Interviewer: The target is the ChsH2 C-terminal OB-fold domain-containing protein from Leptospiraceae: MNTSGELGRTIPAVKCKDCGTPHPKGIAACPACGSMNLEDYEARGTGAIYTYSVNTFVPMGKHKARAPYCMAVVETDDKMRITAIVEMPDANTAKIGDKVQFKAYEDKLTPIFERV

The starting minibinder is: AKRILIFLLRKNLKLLKQQKKDFIKLIKIYKRTSDDDPDRYYKDKKLDFDIYQDRIDSLIYMIITTFIHIIFLLA

The predicted pose of the binder on its target:
């Protein structure tokens, strides 16, 4: 459903003007085709878990306090793949294909999604 | 449970391989273009490397975690 609430959770991204492939922000060149012709793009914030792991033992790092948590590659509905944390009540229930919605960037680096 | 973890491991390894190839391509592009505008490309290169390295490190962690879970099930 395309509501203002769902549209307000788009993902800041870039799109290659030469091949059309969307990418998460933070790159200056398209890894798919090699072009530097990138435009700002608001990617769809809805998608599904493409692959994941449940990170249960995290002895160090910026996400230590989150364990156990789901780290995933999310494929958005417009086919952008983005590595993110997916919040859910129990990370051990994560499955490929779980529907997710973009929540926010944390610390400007870590995309956070939530399972819907 | 074991079959799902093996499937995840294979999928995560395939993604890591692709992301490492993309990272090498980006390094080559930035090296080639840094002579055109070194001040701009130097700043952009540092941020892009940090973000892309973080994505690669996350996939490595996902692979290690999945592998440990598989070993734990074999015990």
């Amino acid at each position: 459903m395309n509501t203002s609430g769902e549209l307000g959770r788009t993902i800041p991204a870039v799109k290659c003007k030469d091949c059309g492939t969307p990418h998460p922000k933070g790159i200056a060149a398209c890894p798919a085709c090699g072009s530097m012709n990138l435009e700002d793009y608001e990617a769809r914030g809805t998608g599904a878990i493409y692959t994941y792991s449940v990170n249960t033992f995290v002895p160090m790092g910026k996400h230590k306090a989150r364990a156990p948590y789901c780290m995933a590659v999310v494929e958005t509905d417009d086919k952008m793949r983005i590595t993110a944390i997916v919040e859910m009540p129990d990370a051990n229930t994560a499955k490929i294909g779980d529907k997710v919605q973009f929540k926010a960037y944390e610390d400007k680096l870590t995309p956070i999604f939530e399972r819907v | 449970a074991k079959r799902i973890l093996i499937f995840l491991l294979r999928k995560n390894l395939k993604l890591l391989k692709q992301q490492k190839k993309d990272f090498i391509k980006l390094i080559k592009i930035y090296k080639r273009t840094s002579d055109d505008d070194p001040d701009r490309y130097y700043k952009d290169k540092k941020l892009d490397f940090d973000i892309y390295q973080d994505r690669i490190d996350s996939l490595i962690y996902m692979i290690i975690t999945t592998f440990i879970h598989i070993i734990f099930l074999l015990a």

Designer: All structures and binding changes here are computed, not measured.

Interviewer: The first trial changes the binder's Tyr61 to Asp and Thr65 to Asn. Tyr61 grazes the target, while Thr65 hydrogen-bonds to target Asn55.

Designer: The modelled interface improves, making this the reference. Asp61 stays peripheral, but Asn65 bonds to the target backbone at Thr56 and Phe57, probably anchoring that loop with its longer polar side chain.

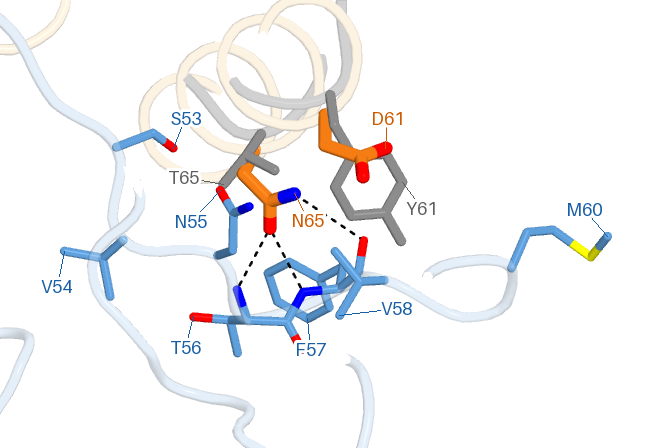
Thr65 to Asn and Tyr61 to Asp near Asn55 to Val58, with old side chains gray, new ones orange and target residues blue. Only one of the repeated predictions is pictured each time, with dashes for its possible hydrogen bonds; the text follows the consensus of the predictions, so the two can differ.

Interviewer: Next come Gln19 to Glu, Leu47 to Tyr and Asp48 to Ser. Gln19 has no steady contact, Leu47 brushes target Leu109, and Asp48 bonds to target Ala28's backbone.

Designer: Predicted affinity increases, and all three carry forward. Tyr47 bonds to target Lys108's backbone and lies against Gly26, whose backbone Ser48 engages. Bridging these loops may help. Glu19 remains free.

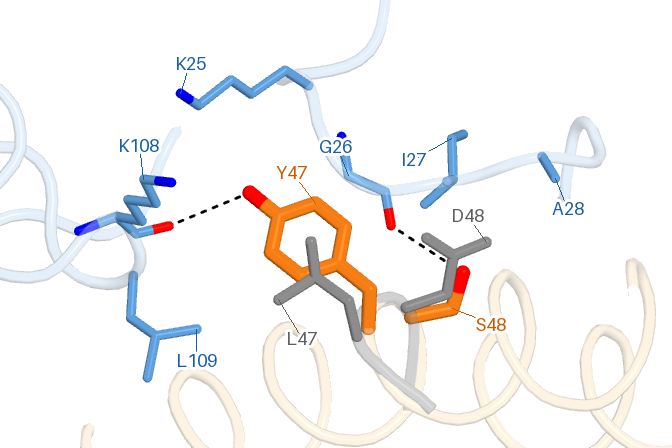
Asp48 to Ser and Leu47 to Tyr near target Gly26 and Lys108.

Interviewer: What about Ile29 to Asn and Asn65 to Thr? Ile29 rests on target Ala29, Gly34 and Met36; Asn65 holds the Thr56 loop.

Designer: The calculation strongly disfavors them. Asn29 keeps only Gly34 and Thr65 loses the backbone bonds, so both sites plausibly suffer.

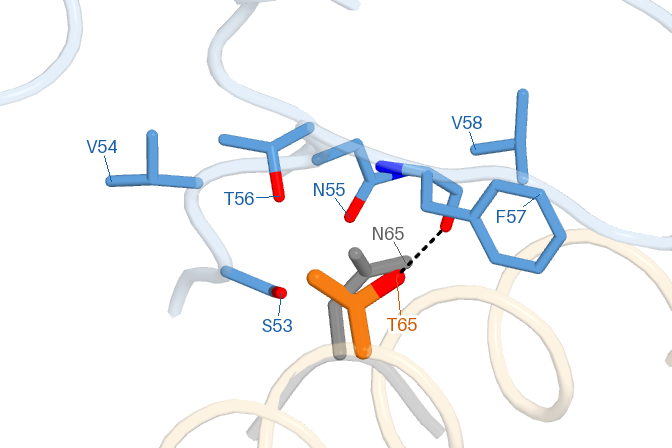
Asn65 to Thr near target Asn55 to Phe57.

Interviewer: And Tyr47 to Leu, Ile51 to Asp and His69 to Lys? These contact target Gly26 and Lys108, Leu109, and Val54's backbone, respectively.

Designer: That design is predicted to bind more weakly. Leu47 and Lys69 lose their predecessors' hydrogen bonds, and Asp51 moves to target Lys108. The binder shifts away from target Ile96 too, obscuring the cause.

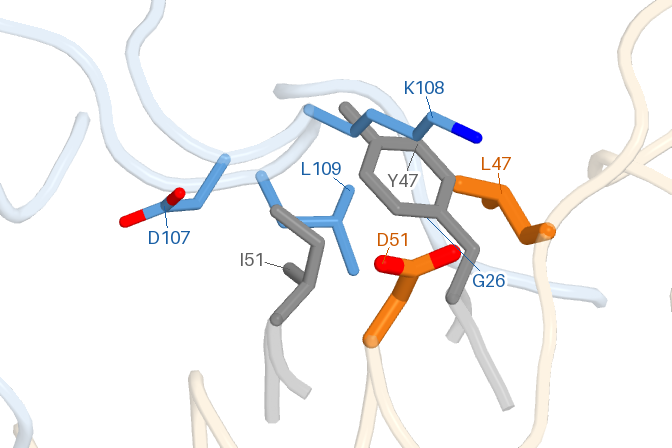
Tyr47 to Leu and Ile51 to Asp near target Lys108 and Leu109, with the old binder overlaid on the new pose.

Interviewer: Consider Leu8 to Tyr, Asp22 to Glu and Tyr30 to Arg. Leu8 sits against target Tyr52 and Ile96, Asp22 against Pro31, and Tyr30 against Ala28.

Designer: The modelled interface deteriorates. Tyr8 and Glu22 find no steady partners, and Arg30 only skims the target. Lost nonpolar packing is a likely cost.

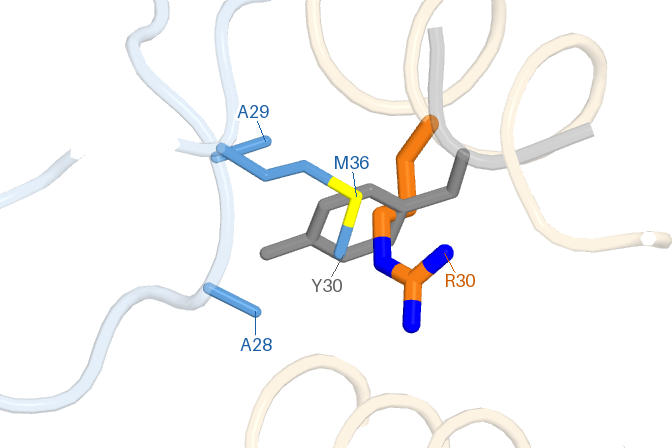
Tyr30 to Arg near target Ala28 and Met36, with the old binder overlaid on the new pose.

Interviewer: How about Leu8 to Met, at that same patch, with Ile51 to Trp, beside target Leu109?

Designer: Predicted affinity decreases. Trp51 adds target Pro24, but the binder shifts and Met8 loses Ile96. The bulky ring may displace the helices.

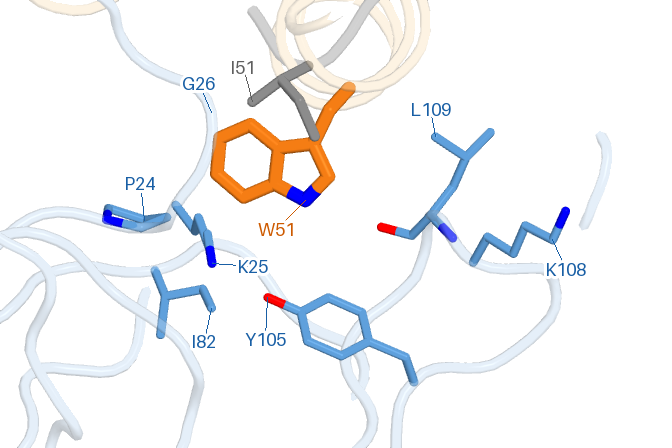
Ile51 to Trp near target Pro24 and Leu109.

Interviewer: Now Lys11 to Glu, Arg55 to Gln and Asn65 to Leu. Lys11 bonds to target Tyr50's backbone, Arg55 grazes target Thr83, and Asn65 grips its loop.

Designer: The combination is disfavored by the calculation. Gln55 gains a bond to Thr83, but neither Glu11 nor Leu65 can donate a side-chain hydrogen bond to a backbone carbonyl, which probably matters more.

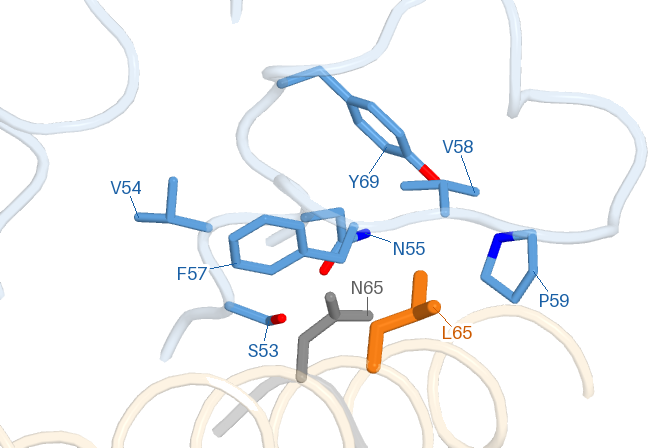
Asn65 to Leu near target Asn55 and Val58.

Interviewer: Then Tyr30 to Phe, Asp50 to Glu and Asp54 to Glu? Tyr30 bonds to target Ala28's backbone, Asp50 brushes Leu109, and Asp54 bonds to Thr110.

Designer: This version is predicted to bind more tightly and becomes the reference. Phe30 covers target Ala28, Ala29 and Met36. Glu50 and Glu54 form salt bridges with target Lys108 and Lys62, respectively, and both lean on Leu109. Longer acids and broader nonpolar packing may each contribute.

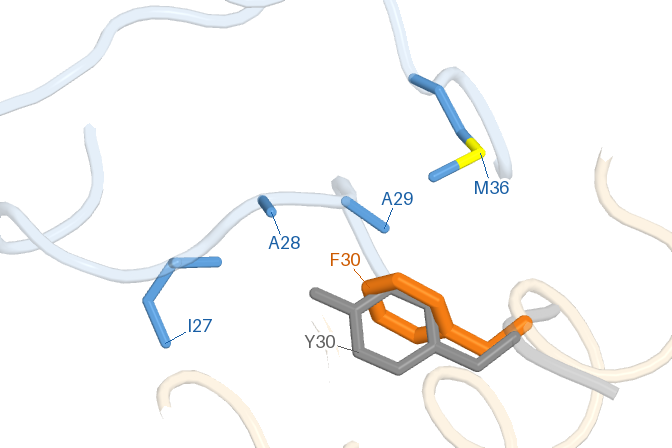
Tyr30 to Phe near target Ala28, Ala29 and Met36.

Interviewer: Take Leu5 to Lys, Leu8 to Glu and Thr33 to Ile. Leu5 is free, Leu8 meets target Tyr52 and Ile96, and Thr33 meets Met36.

Designer: Predicted affinity decreases sharply. Ile33 retains Met36, Lys5 bonds to target Tyr52 and Glu8 to Ile96's backbone, yet the binder shifts. Placing a charge on that hydrophobic patch may be costly.

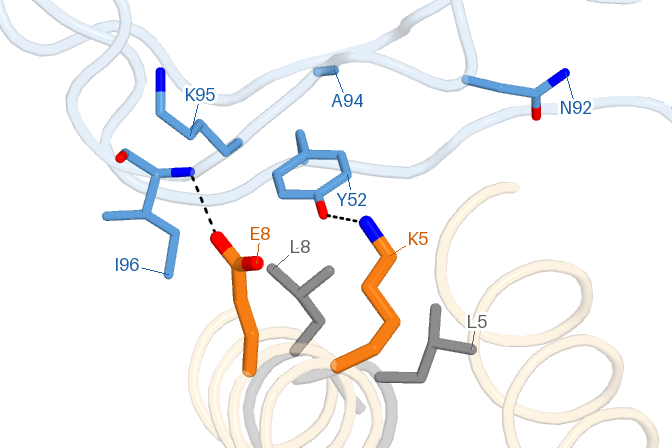
Leu8 to Glu and Leu5 to Lys near target Tyr52 and Ile96, with the old binder overlaid on the new pose.

Interviewer: What of Lys11 to Leu, Asn65 to Tyr and Ile68 to Phe? Lys11 engages target Tyr50 and Thr51; the others touch target Phe57.

Designer: The calculation disfavors these. Leu11 loses Tyr50, Tyr65 keeps the backbone bond to Phe57 but not Thr56, and Phe68 disengages. Extra hydrophobic bulk apparently cannot compensate.

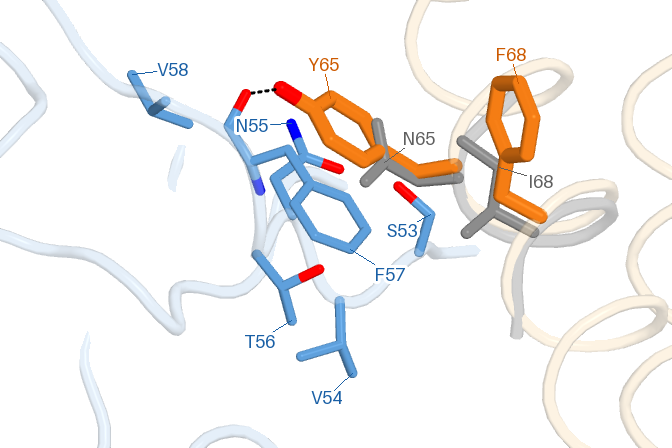
Asn65 to Tyr and Ile68 to Phe near target Asn55 to Val58.

Interviewer: Suppose Lys11 to Arg, by target Tyr50, joins Asp22 to Gly, on Pro31, and Arg55 to Glu, near Thr83.

Designer: Weaker binding is predicted. Arg11 preserves lysine's contacts and Glu55 bonds to Thr83, but Gly22 nearly releases Pro31. Glycine might also loosen the helix.

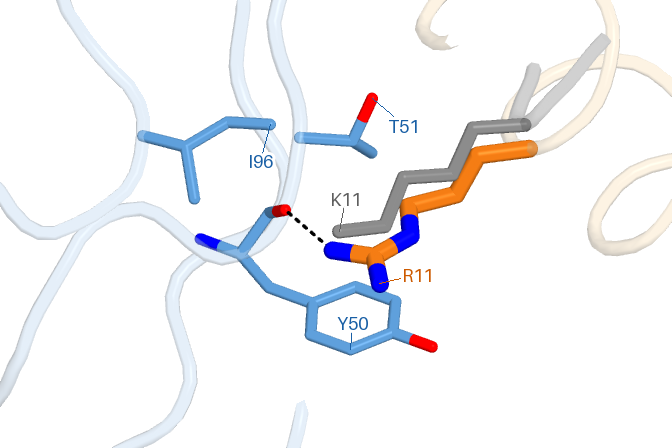
Lys11 to Arg near target Tyr50 and Thr51.

Interviewer: Next are Phe7 to Tyr, Leu26 to Trp and Asp61 to Tyr. These rest on target Ile96, Ala29 and Val58, respectively.

Designer: The modelled interface deteriorates markedly. Both tyrosines keep those partners, and Tyr61 adds a bond to target Met60's backbone. Trp26 loses Ala29, however, and the binder's Phe30 loses Ala29 and Met36, suggesting crowding.

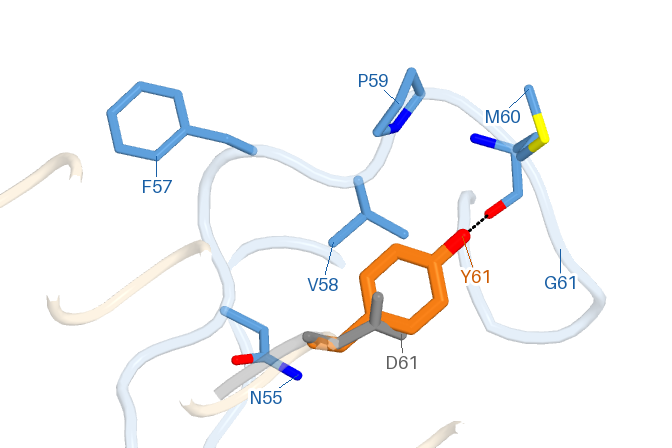
Asp61 to Tyr near target Val58 and Met60.

Interviewer: And Lys25 to Arg, Ile51 to Leu and Thr66 to Arg? Lys25 touches target Pro31, Ile51 now touches Gly26 and Ile27, and Thr66 skims Ser53.

Designer: They are predicted to bind much more weakly. Both arginines gain hydrogen bonds, while Leu51 moves to target Pro24 and Leu109. That move may hurt, but the contacts hardly explain so large a drop.

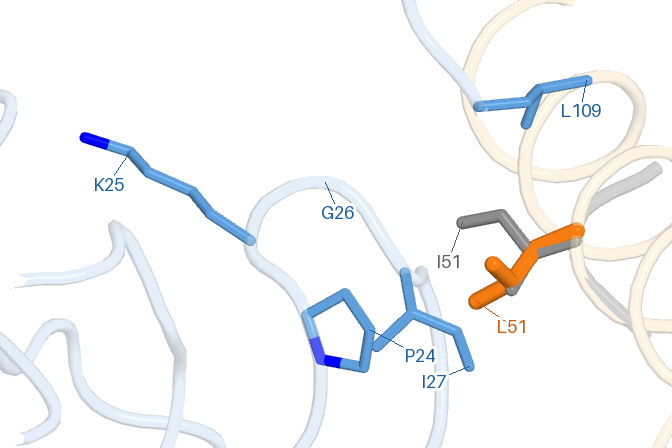
Ile51 to Leu near target Pro24, Gly26 and Leu109.

Interviewer: How do Asn12 to Gly and Ser58 to Trp fare? Asn12 bonds to target Thr51 and Tyr52; Ser58 lies against Met71.

Designer: Predicted affinity decreases. Trp58 extends across target Thr83 to Ile85, but Gly12 contacts nothing, and the binder's Leu15 loses Thr51 and Val73. Releasing that strand may outweigh the added packing.

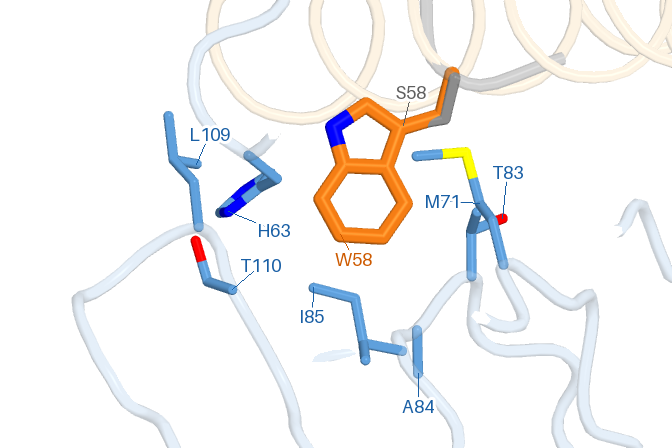
Ser58 to Trp near target Met71, Thr83 and Ile85.

Interviewer: Consider Leu8 to Ile, Arg32 to Val and Glu54 to Asp. Leu8 occupies the target's Ile96 patch, Arg32 bonds to Gly34's backbone, and Glu54 pairs with Lys62.

Designer: The set is disfavored by the calculation. Ile8 keeps its partners, but Val32 disengages and Asp54 loses the salt bridge, presumably through shorter reach.

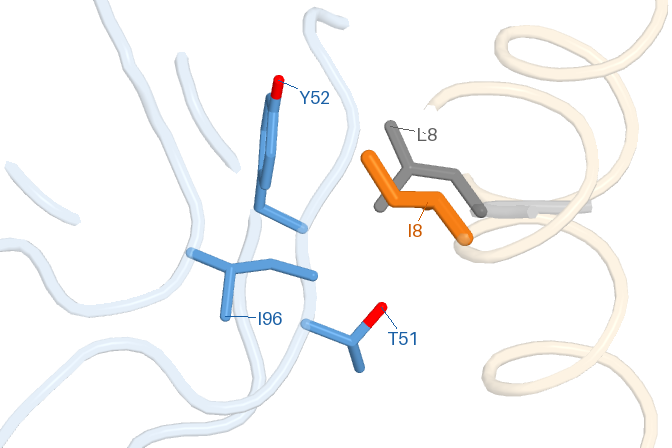
Leu8 to Ile near target Tyr52 and Ile96.

Interviewer: What about Lys11 to Glu, Asp22 to Thr and Tyr47 to Phe? Their target partners include Tyr50, Pro31 and Lys108, respectively.

Designer: A large decrease in affinity is predicted. Thr22 retains Pro31, but Glu11 again lacks the backbone bond, and Phe47 trades Lys108 for Leu109, which both binder glutamates at 50 and 54 release. The damage may be shared.

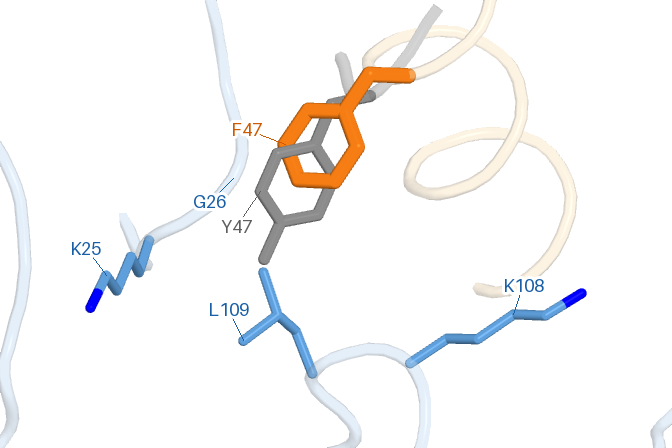
Tyr47 to Phe near target Gly26, Lys108 and Leu109.

Interviewer: Then Asp44 to Val, against target Ala28, and Ile51 to Thr, against Gly26 and Ile27?

Designer: The modelled interface deteriorates greatly. Val44 keeps Ala28; Thr51 bonds to Gly26's backbone but loses Ile27. The binder's Phe30 and Tyr47 also shed contacts, so isoleucine may support the surrounding packing.

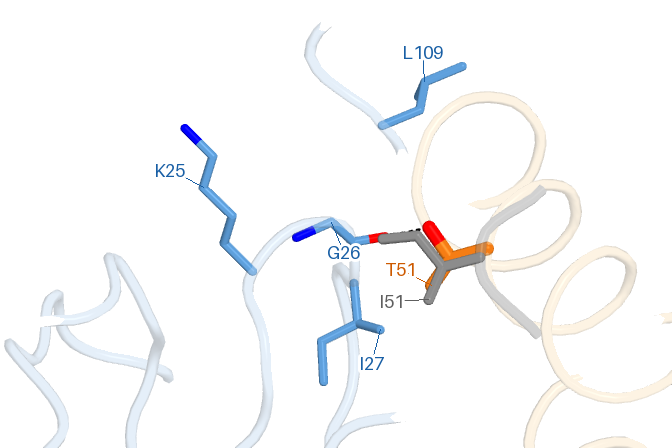
Ile51 to Thr near target Gly26 and Ile27.

Interviewer: Now Leu8 to Ser, Asp22 to Asn and Asn65 to Asp, facing target Ile96, Pro31 and the Thr56 loop, respectively.

Designer: The calculation heavily disfavors them. Asn22 keeps Pro31, and Asp65 even adds a bond to target Val58's backbone. Ser8, small and polar, abandons Ile96, a plausible cause that this trial cannot isolate.

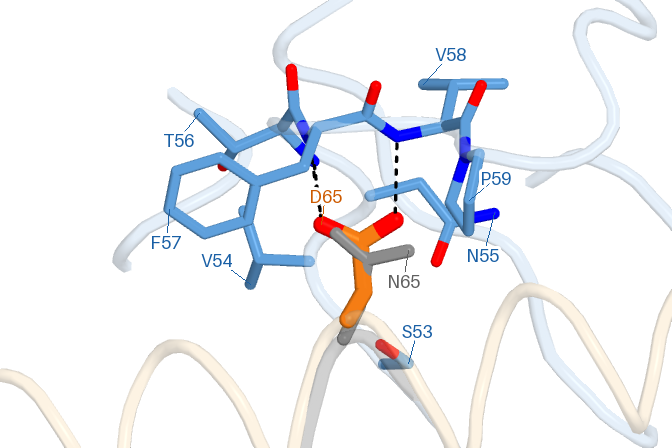
Asn65 to Asp near target Thr56 to Val58.

Interviewer: Which design is best overall?

Designer: The reference from the eighth trial, predicted to bind far more tightly than the start. It carries Glu19, Phe30, Tyr47, Ser48, Glu50, Glu54, Asp61 and Asn65: AKRILIFLLRKNLKLLKQEKKDFIKLIKIFKRTSDDDPDRYYKDKKYSFEIYQERIDSLIDMIINTFIHIIFLLA

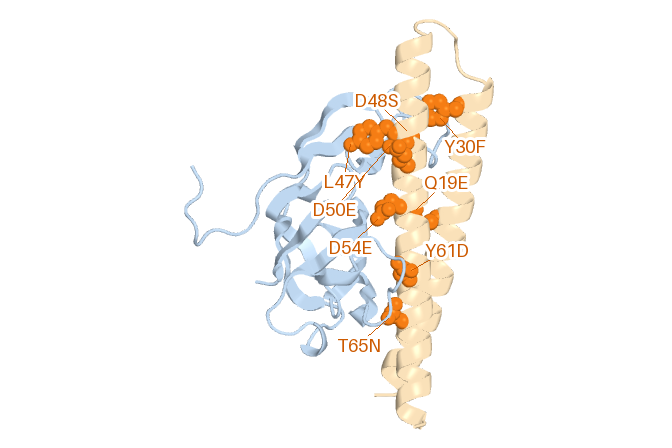
The final complex, with the target pale blue, the binder pale orange and changed side chains as orange spheres.

Interviewer: What does this target want from a binder?

Designer: Mutations came in groups, so individual preferences are inferred. The predictions favor hydrophobic Phe7 and Leu8 on target Ile96, Leu15 and Met62 on the strands around Thr51, Ile29 and Phe30 over Ala29 and Met36, and Ile51 against Gly26 and Ile27. They favor polar side chains that reach the target's backbone at binder Lys11, Asn12, Ser48 and Asn65, tyrosine at 47 beside target Lys108, and glutamates at 50 and 54, long enough to pair with target lysines.

They disfavor polar residues at binder position 8, acid at 11, glycine at helical contacts, tryptophan at 26 and every tested replacement of Ile51. New contacts often fail to improve predicted binding when established ones are lost.